The starting design was a 118-residue nanobody (VHH) directed at a putative NAD(P)H nitroreductase from Bacteroidota. It met the target with all three CDRs and part of its framework. Every outcome and structure described here came from prediction, and none was measured in a laboratory.

Target sequence: MNIDEIIKNRRATPPRFLLNEKVDKDKISRMLENANWAPTHKETEPWRFIVSQEEKKDELAQDVFSYLQEKSNSGEEVNMQKAVKFRDNLSRVPVAIAIIMQRDEAKRIPEWEEVAAVSMAVQNMWLTATEMEMGAFWASPPFLPLLHNILGLKPGQKLLGFFFVGNISVDFPSPGRGPVEEKVEWR

Starting nanobody: QVQLVETGGGLVQPGGSLKLSCAASGSIGRNYLLGWYRQAPGKQRELVATMGGGGGTYSEDSVKGRFTISRDNAKNTVYLQMNSLKPEDTAVYYCNAFDLGPSGDDYWGQGTQVTVSS

Here is the predicted structure of the unmutated complex.
């Protein structure tokens, strides 16, 4: 595939269609290597990743759900329907990569630039997954801020979601896009 | 919040046709993957056909050429045209809308029974 084809083929794949089968470590490493080539202001390189698969991923799914249930029981507002769905998805997908933004300690640049850089790194992973004929989904449920301690995030780190990725059994149709001309002003 | 309501199921003879409708409450824009699933007694729910916001479709081999998924954006409605129906098509048919955005919201209707029998 050429670059235009990869970009146009990249799409969100519902997690229930990611096959629960082992993904080669070399494929995961290639996605992460390409993520590391994202642009970054003042070389802060704010992307951090935690890769979970197999037994450790299943343990994480249970730990996350038990924690969210406890927070809900203690009176915090947690959408438990989404928590159940997230646990089930996390258990069934072959690979889950926590997407973490590391804030620059000296705060040399605005936080939105670091979130943007992490997002560009994730896009590089997604394009790489697409070239390897895999599907992926960036999950960002509303309870993400509650998961900081379970993942062992350090001060200055924020969880931006999970990248679910795996081989696919169905080649889903594209969501499409509106005309680019409506989003461009030539001067 | 999206709510989905299926209609159009019923009893039909082999070789007959039915058109299922799925009315959505709330916005189902380009960012939704729309689909029809079915569940026969004692079996798991299975994908029948799906449609992306760009108009492309996918159908399972068992129904390809016989079933057509479509949508009417003005009516906020998804359809499944079912032709050349066979007894093995007997099932409860469910409409699904999956939000392809980061929350991954997943909406299901309550289902409509299709029975193909002489």
């Amino acid at each position: 595939m050429n670059i235009d084809e990869i970009i146009k083929n990249r799409r969100a794949t519902p997690p229930r269609f990611l096959l629960n089968e082992k993904v080669d470590k070399d494929k995961i490493s290639r996605m992460l290597e390409n993520a590391n080539w994202a642009p970054t202001h003042k070389e802060t390189e704010p992307w951090r990743f935690i890769v979970s698969q197999e037994e450790k991923k299943d343990e994480l799914a249970q730990d996350v759900f038990s924690y969210l249930q406890e927070k809900s029981n203690s009176g915090e507002e947690v959408n438990m329907q989404k928590a159940v769905k997230f646990r089930d998805n996390l258990s069934r997908v072959p690979v889950a990569i926590a997407i973490i933004m590391q804030r620059d300690e000296a705060k040399r640049i605005p936080e939105w630039e670091e979130v943007a850089a992490v997002s560009m790194a994730v896009q590089n992973m997604w394009l790489t997954a697409t070239e390897m004929e895999m599907g992926a989904f960036w999950a960002s449920p509303p309870f993400l801020p509650l998961l900081h301690n379970i993942l062992g995030l350090k001060p200055g780190q924020k969880l931006l979601g999970f990248f679910f990725v795996g081989n696919i059994s169905v080649d889903f149709p594209s969501p499409g896009r509106g005309p680019v001309e409506e989003k461009v002003e030539w001067r | 919040q999206v709510q989905l309501v299926e209609t159009g199921g019923g009893l039909v003879q082999p070789g007959g046709s039915l058109k299922l409708s799925c009315a959505a409450s709330g916005s189902i824009g380009r960012n939704y993957l729309l689909g029809w699933y079915r569940q026969a007694p004692g079996k798991q729910r299975e994908l029948v056909a799906t449609m992306g916001g760009g108009g492309g479709t996918y159908s399972e081999d068992s129904v390809k050429g016989r079933f057509t998924i479509s949508r009417d954006n003005a009516k906020n409605t998804v359809y499944l045209q079912m032709n050349s129906l066979k007894p093995e098509d007997t099932a409860v048919y469910y409409c699904n809308a999956f939000d392809l955005g980061p929350s991954g919201d997943d909406y299901w209707g309550q289902g409509t029974q299709v029975t193909v029998s002489s």

Residues are numbered sequentially along each chain, not by an antibody scheme. CDR1 and CDR2 lay along the target loop running from Val170 to Gly178. CDR3 covered the target's Ala12, Pro14, Pro15 and Phe137, reached Ser140, and met a helix bearing Lys82 and Lys85. The nanobody's Tyr37, Asn96 and Asp106 converged on target Arg16, while its Leu47 rested against target Phe17. Each mutant was built from, and compared with, the current lead, initially this design.

The first mutant combined Leu33His in CDR1 with Gly56Phe in CDR2. Leu33 had lain against the target's Pro14, Phe172 and Pro173, and Gly56 had only grazed Pro173. Computed binding went down sharply, and the starting design was kept. The complex could not be modelled reliably, so new contacts were unknown. A polar imidazole may have suited this nonpolar patch poorly, or the phenyl ring may have lacked room.

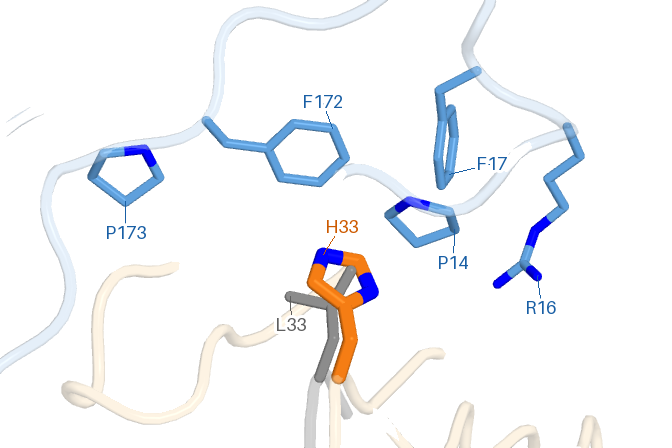
Leu33His beside target Pro14, Phe172 and Pro173, with the old side chain gray, the new one orange and target residues blue, as in all close-ups. Each close-up shows one of several predicted models, with close polar atoms joined by dashes; the description keeps to bonds found in a majority of the models.

Asn96Ile and Ser103Ile were tested together in CDR3. Asn96 had hydrogen-bonded to target Arg16, whereas Ser103 had only brushed Lys82 and Ser140. The modelled interaction got weaker, and neither change was retained. Ile103 reached the target's Lys82, Phe86 and Pro141 and made a backbone hydrogen bond to Asn89. However, Ile96 found no steady partner, and the nanobody's Tyr37 also lost its bond to Arg16. Leaving the arginine short of polar partners probably outweighed the added packing.

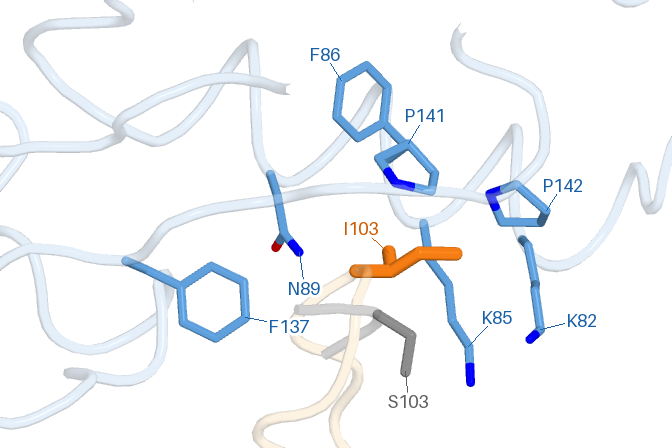
Ser103Ile near target Lys82, Phe86, Asn89 and Pro141.

Tyr58Val in CDR2 was paired with Pro102Met in CDR3. Tyr58 had touched target Val170, and Pro102 had formed a backbone-to-backbone hydrogen bond with Ser140. The pair was predicted to stabilize the complex and became the current lead. Val58 contacted target Pro173 instead, while Met102 kept the backbone bond and settled against Trp138 and Ser140. The reach of methionine to the tryptophan was a plausible source of the gain, although the changes were not separated.

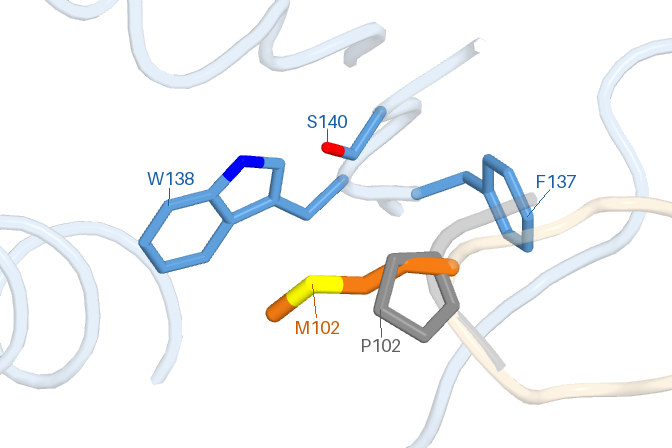
Pro102Met alongside target Phe137, Trp138 and Ser140.

The next mutant carried Phe98Trp and Asp105Met. Phe98 had sat against the target's Pro14, Pro15 and Phe137, and Asp105 had formed a salt bridge with Lys82. Predicted affinity decreased, leaving the current lead in place. Trp98 added contacts with target Ala12 and Thr13, and Met105 lay along Gln81, Lys82 and Lys85. The salt bridge was gone, though, and the nanobody's Arg30 and Gly54 lost part of their hold on the target loop. Either the missing charge or displacement by the larger ring could have been responsible.

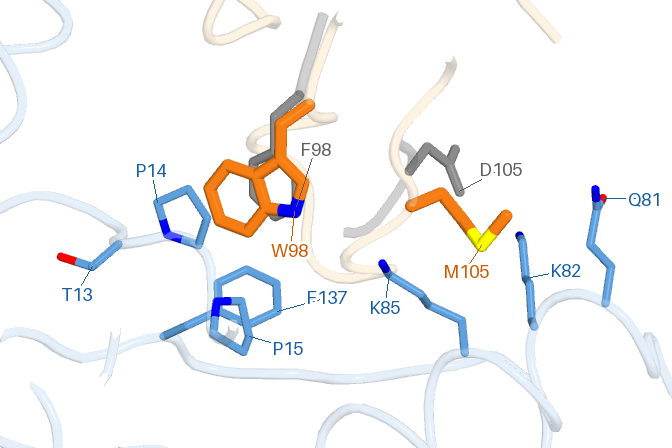
Phe98Trp and Asp105Met with target Pro14, Pro15, Lys82 and Phe137.

Thr50Leu, Gly52Thr and the reversion Val58Tyr in CDR2 were combined with Gly104Met in CDR3. Thr50 had contacted target Phe172 and Pro173, and Val58 had touched Pro173. Gly52 had skimmed Pro173 and Ser174, and Gly104 had skimmed Lys85 and Phe137. Computed binding went up, and all four changes were carried forward. Leu50 bridged target Phe17 and Phe172, Thr52 met Phe172, Pro173 and Pro175, and Tyr58 covered Val170 and Phe172. Met104 entered a hydrophobic pocket lined by the target's Phe86, Phe137, Ala139 and Phe164. Burial of nonpolar surface at both sites probably helped, despite some lost loop contacts from the nanobody's Arg30 and Leu33.

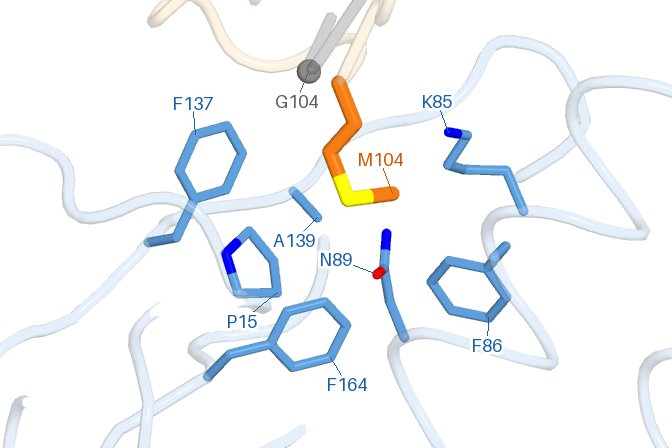
Gly104Met among target Phe86, Phe137, Ala139 and Phe164.

Leu50Arg and Gly53Leu followed in CDR2, where Leu50 had spanned target Phe17 and Phe172 and Gly53 had made only glancing contact with Pro175. The modelled interaction got much weaker, and the mutant was discarded. No dependable binding mode emerged. Burying a charge between aromatic rings may have been costly, or the CDR may have needed the flexibility of glycine.

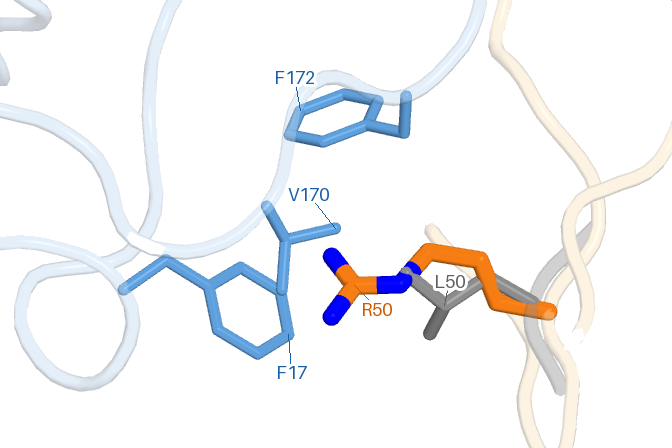
Leu50Arg, laid onto the earlier design's pose, near target Phe17, Val170 and Phe172.

Another mutant joined Leu50Thr to Thr52Asn. Leu50 had touched target Phe17 and Phe172, and Thr52 had touched Phe172, Pro173 and Pro175. These changes were predicted to destabilize the complex and were dropped. Thr50 reached only Phe172, and the nanobody's Leu47 lost target Val170. Asn52 stayed against Pro175 and hydrogen-bonded to the backbone of Pro173 and Ser174, but these bonds apparently did not repay the lost nonpolar contact.

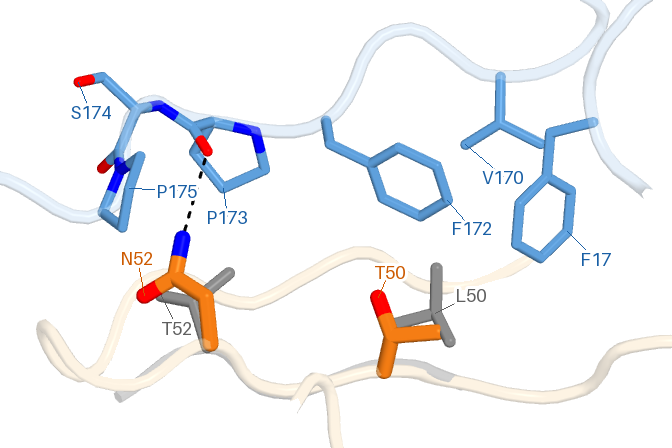
Thr52Asn and Leu50Thr with target Phe17, Phe172, Pro173, Ser174 and Pro175.

Phe98Glu was combined with Met104Gly. Phe98 had covered the target's Pro14, Pro15 and Phe137, and Met104 had occupied the adjoining pocket. Predicted affinity decreased steeply, so the current lead stood. Glu98 kept Pro14 and formed a salt bridge with target Arg16, but the nanobody's Asn96 lost its bond to that arginine. Gly104 offered only a backbone hydrogen bond to Lys85. Removing both hydrophobic side chains from around Phe137 probably cost more than a new ion pair could return.

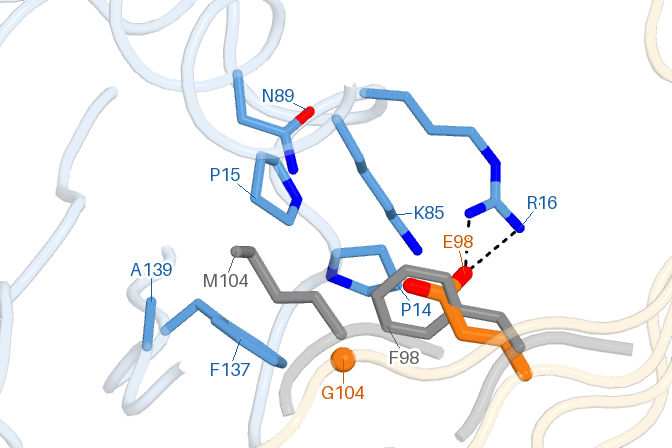
Met104Gly and Phe98Glu with target Pro14, Arg16, Lys85 and Phe137.

Leu33Ile and Met102Asn came next. Leu33 had contacted target Pro14 and Phe172, and Met102 had rested on Trp138 and Ser140. Computed binding went down by a wide margin, and both were rejected. Ile33 kept the same partners. Asn102 preserved the backbone bond to Ser140 and added another hydrogen bond to it, but no longer touched Trp138. That loss may have contributed, though the contacts did not fully explain so large a fall.

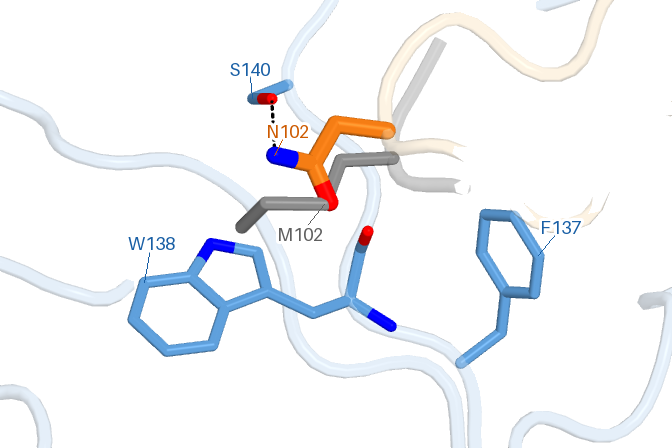
Met102Asn beside target Trp138 and Ser140.

Met102Ile and Asp105Tyr replaced the methionine lying against target Trp138 and the aspartate paired with Lys82. The modelled interaction became far weaker, and the current lead was unchanged. Ile102 held on to Ser140 but missed Trp138, suggesting that hydrophobicity without length was insufficient. Tyr105 leaned on Lys82 but could not balance its charge, which may also have mattered.

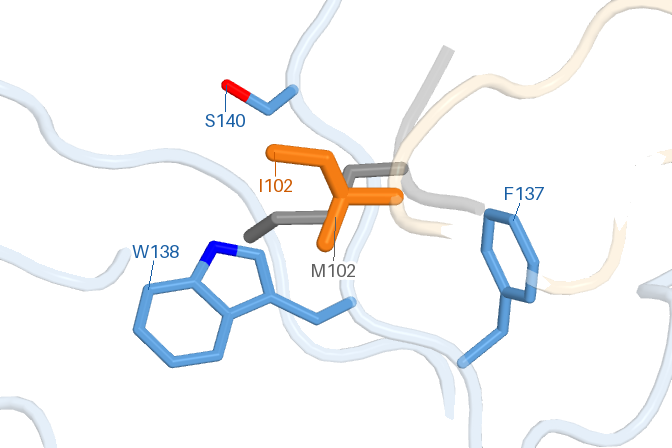
Met102Ile near target Phe137, Trp138 and Ser140.

Gly54Trp in CDR2 accompanied Met104Leu in CDR3. Gly54 had made a backbone-to-backbone hydrogen bond with target Pro175, and Met104 had contacted Phe86, Phe137, Ala139 and Phe164. Predicted affinity increased, making this mutant the current lead. Trp54 retained the bond and lay along the target from Pro175 to Gly178, where glycines leave backbone accessible to a flat ring. Leu104 kept the pocket contacts and added Pro15, perhaps because its branched end fitted more snugly. Either change, or both, could have supplied the gain.

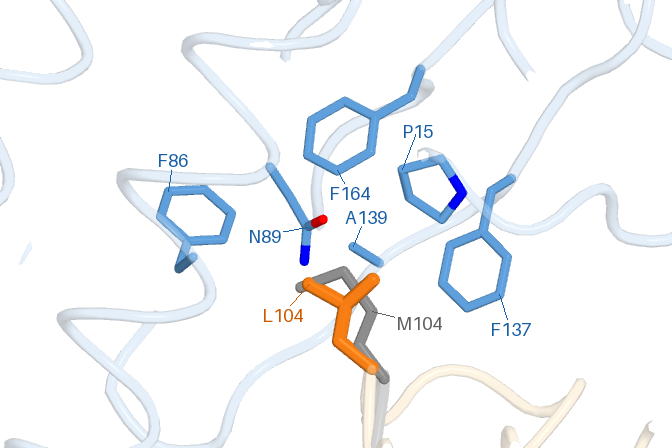
Met104Leu among target Pro15, Phe86, Phe137, Ala139 and Phe164.

Trp54Gly, Met102Pro, Ser103Gly and Leu104Gly were then introduced together. Trp54 had covered target Pro175 to Gly178, Met102 had met Trp138 and Ser140, Ser103 had grazed Lys82, and Leu104 had filled the pocket. The set was predicted to destabilize the complex and was not adopted. Gly54 and Gly104 made only backbone hydrogen bonds, to target Pro175 and Lys85 respectively. Pro102 hardly engaged the target, Gly103 had no steady contact, and the nanobody's Thr52 and Tyr58 lost Phe172. Reduced packing across both CDRs was the likely cause.

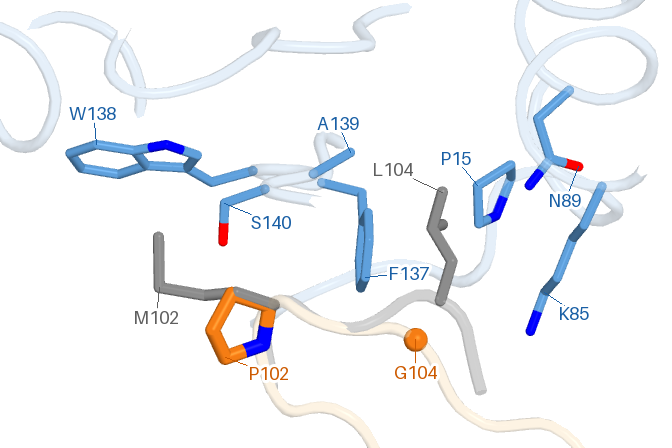
Leu104Gly and Met102Pro with target Lys85, Phe137, Trp138, Ala139 and Ser140.

Leu50Tyr and Trp54Tyr altered the leucine between target Phe17 and Phe172 and the tryptophan along Pro175 to Gly178. Computed binding went down substantially, and neither was kept. Tyr50 left Phe17 for Val170, Phe172 and Pro173, hydrogen-bonding to the backbone of Asp171 and Phe172. Tyr54 covered the same stretch as before and bonded to the Gly178 backbone, but lost the bond to Pro175. The nanobody's Thr52 and Tyr58 both lost Phe172, suggesting that the bulkier Tyr50 had crowded them out.

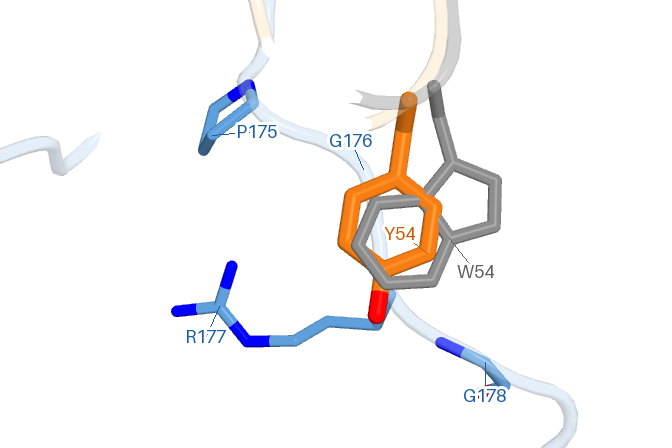
Trp54Tyr along target Pro175, Gly176, Arg177 and Gly178.

Trp54Gly and Met102Pro were also tested as a pair, removing side chains that had touched target Pro175 to Gly178 and Trp138. The modelled interaction got weaker, and the current lead remained. Both backbone bonds, to Pro175 and Ser140, survived, but the packing along the loop and against Trp138 disappeared. The nanobody's Leu100 also lost target Pro175, and its Leu104 lost Phe164. At least one of the two side chains therefore seemed to add something beyond the backbone bonds.

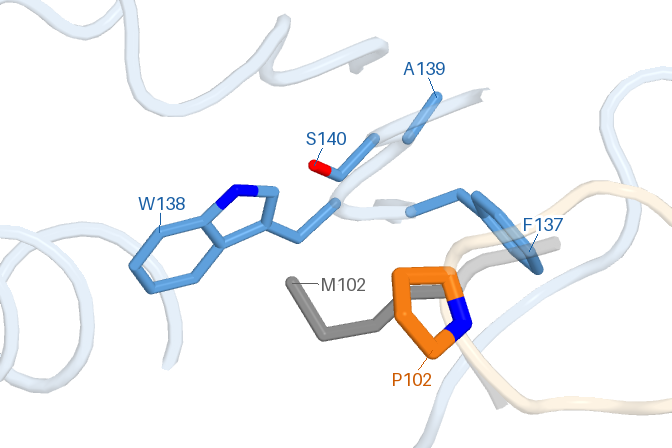
Met102Pro beside target Phe137, Trp138, Ala139 and Ser140.

Leu50Pro, Thr52Ala, Phe98Met and Leu104Lys were made in one mutant. Leu50 and Thr52 had both contacted target Phe172, while Phe98 and Leu104 had shared Pro15 and Phe137. Predicted affinity decreased markedly, and the mutant was set aside. Its position on the target was too uncertain to assign contacts. Proline may have distorted CDR2, and lysine may have brought charge into the hydrophobic pocket, but no single change could be blamed.

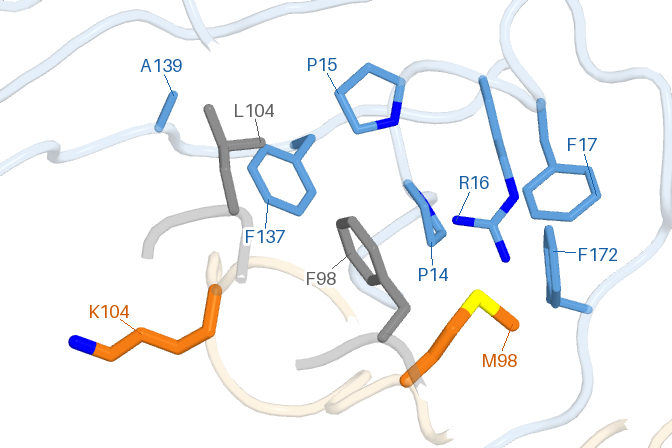
Phe98Met and Leu104Lys with target Pro14, Pro15, Phe137 and Ala139.

The best design overall was the lead produced by Gly54Trp and Met104Leu. It differed from the start by Thr50Leu, Gly52Thr, Gly54Trp, Pro102Met and Gly104Leu. Its computed binding was far stronger than that of the starting design, and its interface was predicted with confidence.

Final nanobody: QVQLVETGGGLVQPGGSLKLSCAASGSIGRNYLLGWYRQAPGKQRELVALMTGWGGTYSEDSVKGRFTISRDNAKNTVYLQMNSLKPEDTAVYYCNAFDLGMSLDDYWGQGTQVTVSS

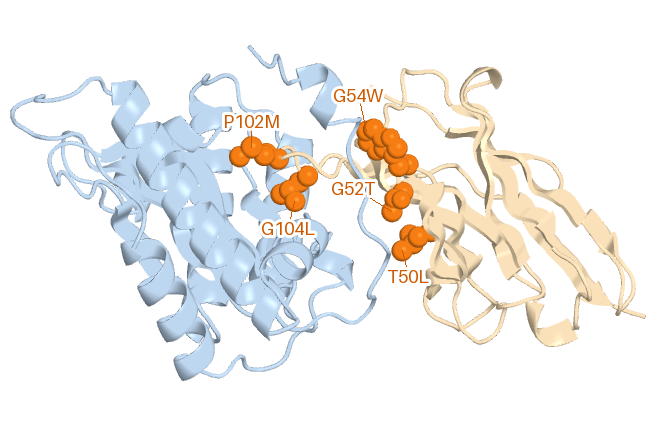
The whole final complex, with the target pale blue, the nanobody pale orange and side chains that differ from the start shown as orange spheres.

Although changes were always tested in groups, the predictions favored well-fitted hydrophobic side chains on two target surfaces. In CDR3, these were leucine at 104 for the pocket around target Phe86, Phe137 and Phe164, phenylalanine at 98 over Pro14 and Pro15, and methionine at 102 reaching Trp138. Around target Phe17 and the loop from Val170 to Gly178, they favored the nanobody's Leu33, Leu50 and Trp54, supported by Thr52 and Tyr58. They also favored polar partners for the target's charges: Tyr37, Asn96 and Asp106 for Arg16, and Asp105 for Lys82. On this evidence, a binder should avoid charge at 50, 98 or 104, a bulky ring at 50, shorter side chains at 102, an empty pocket at 104, and trading nonpolar packing for extra hydrogen bonds.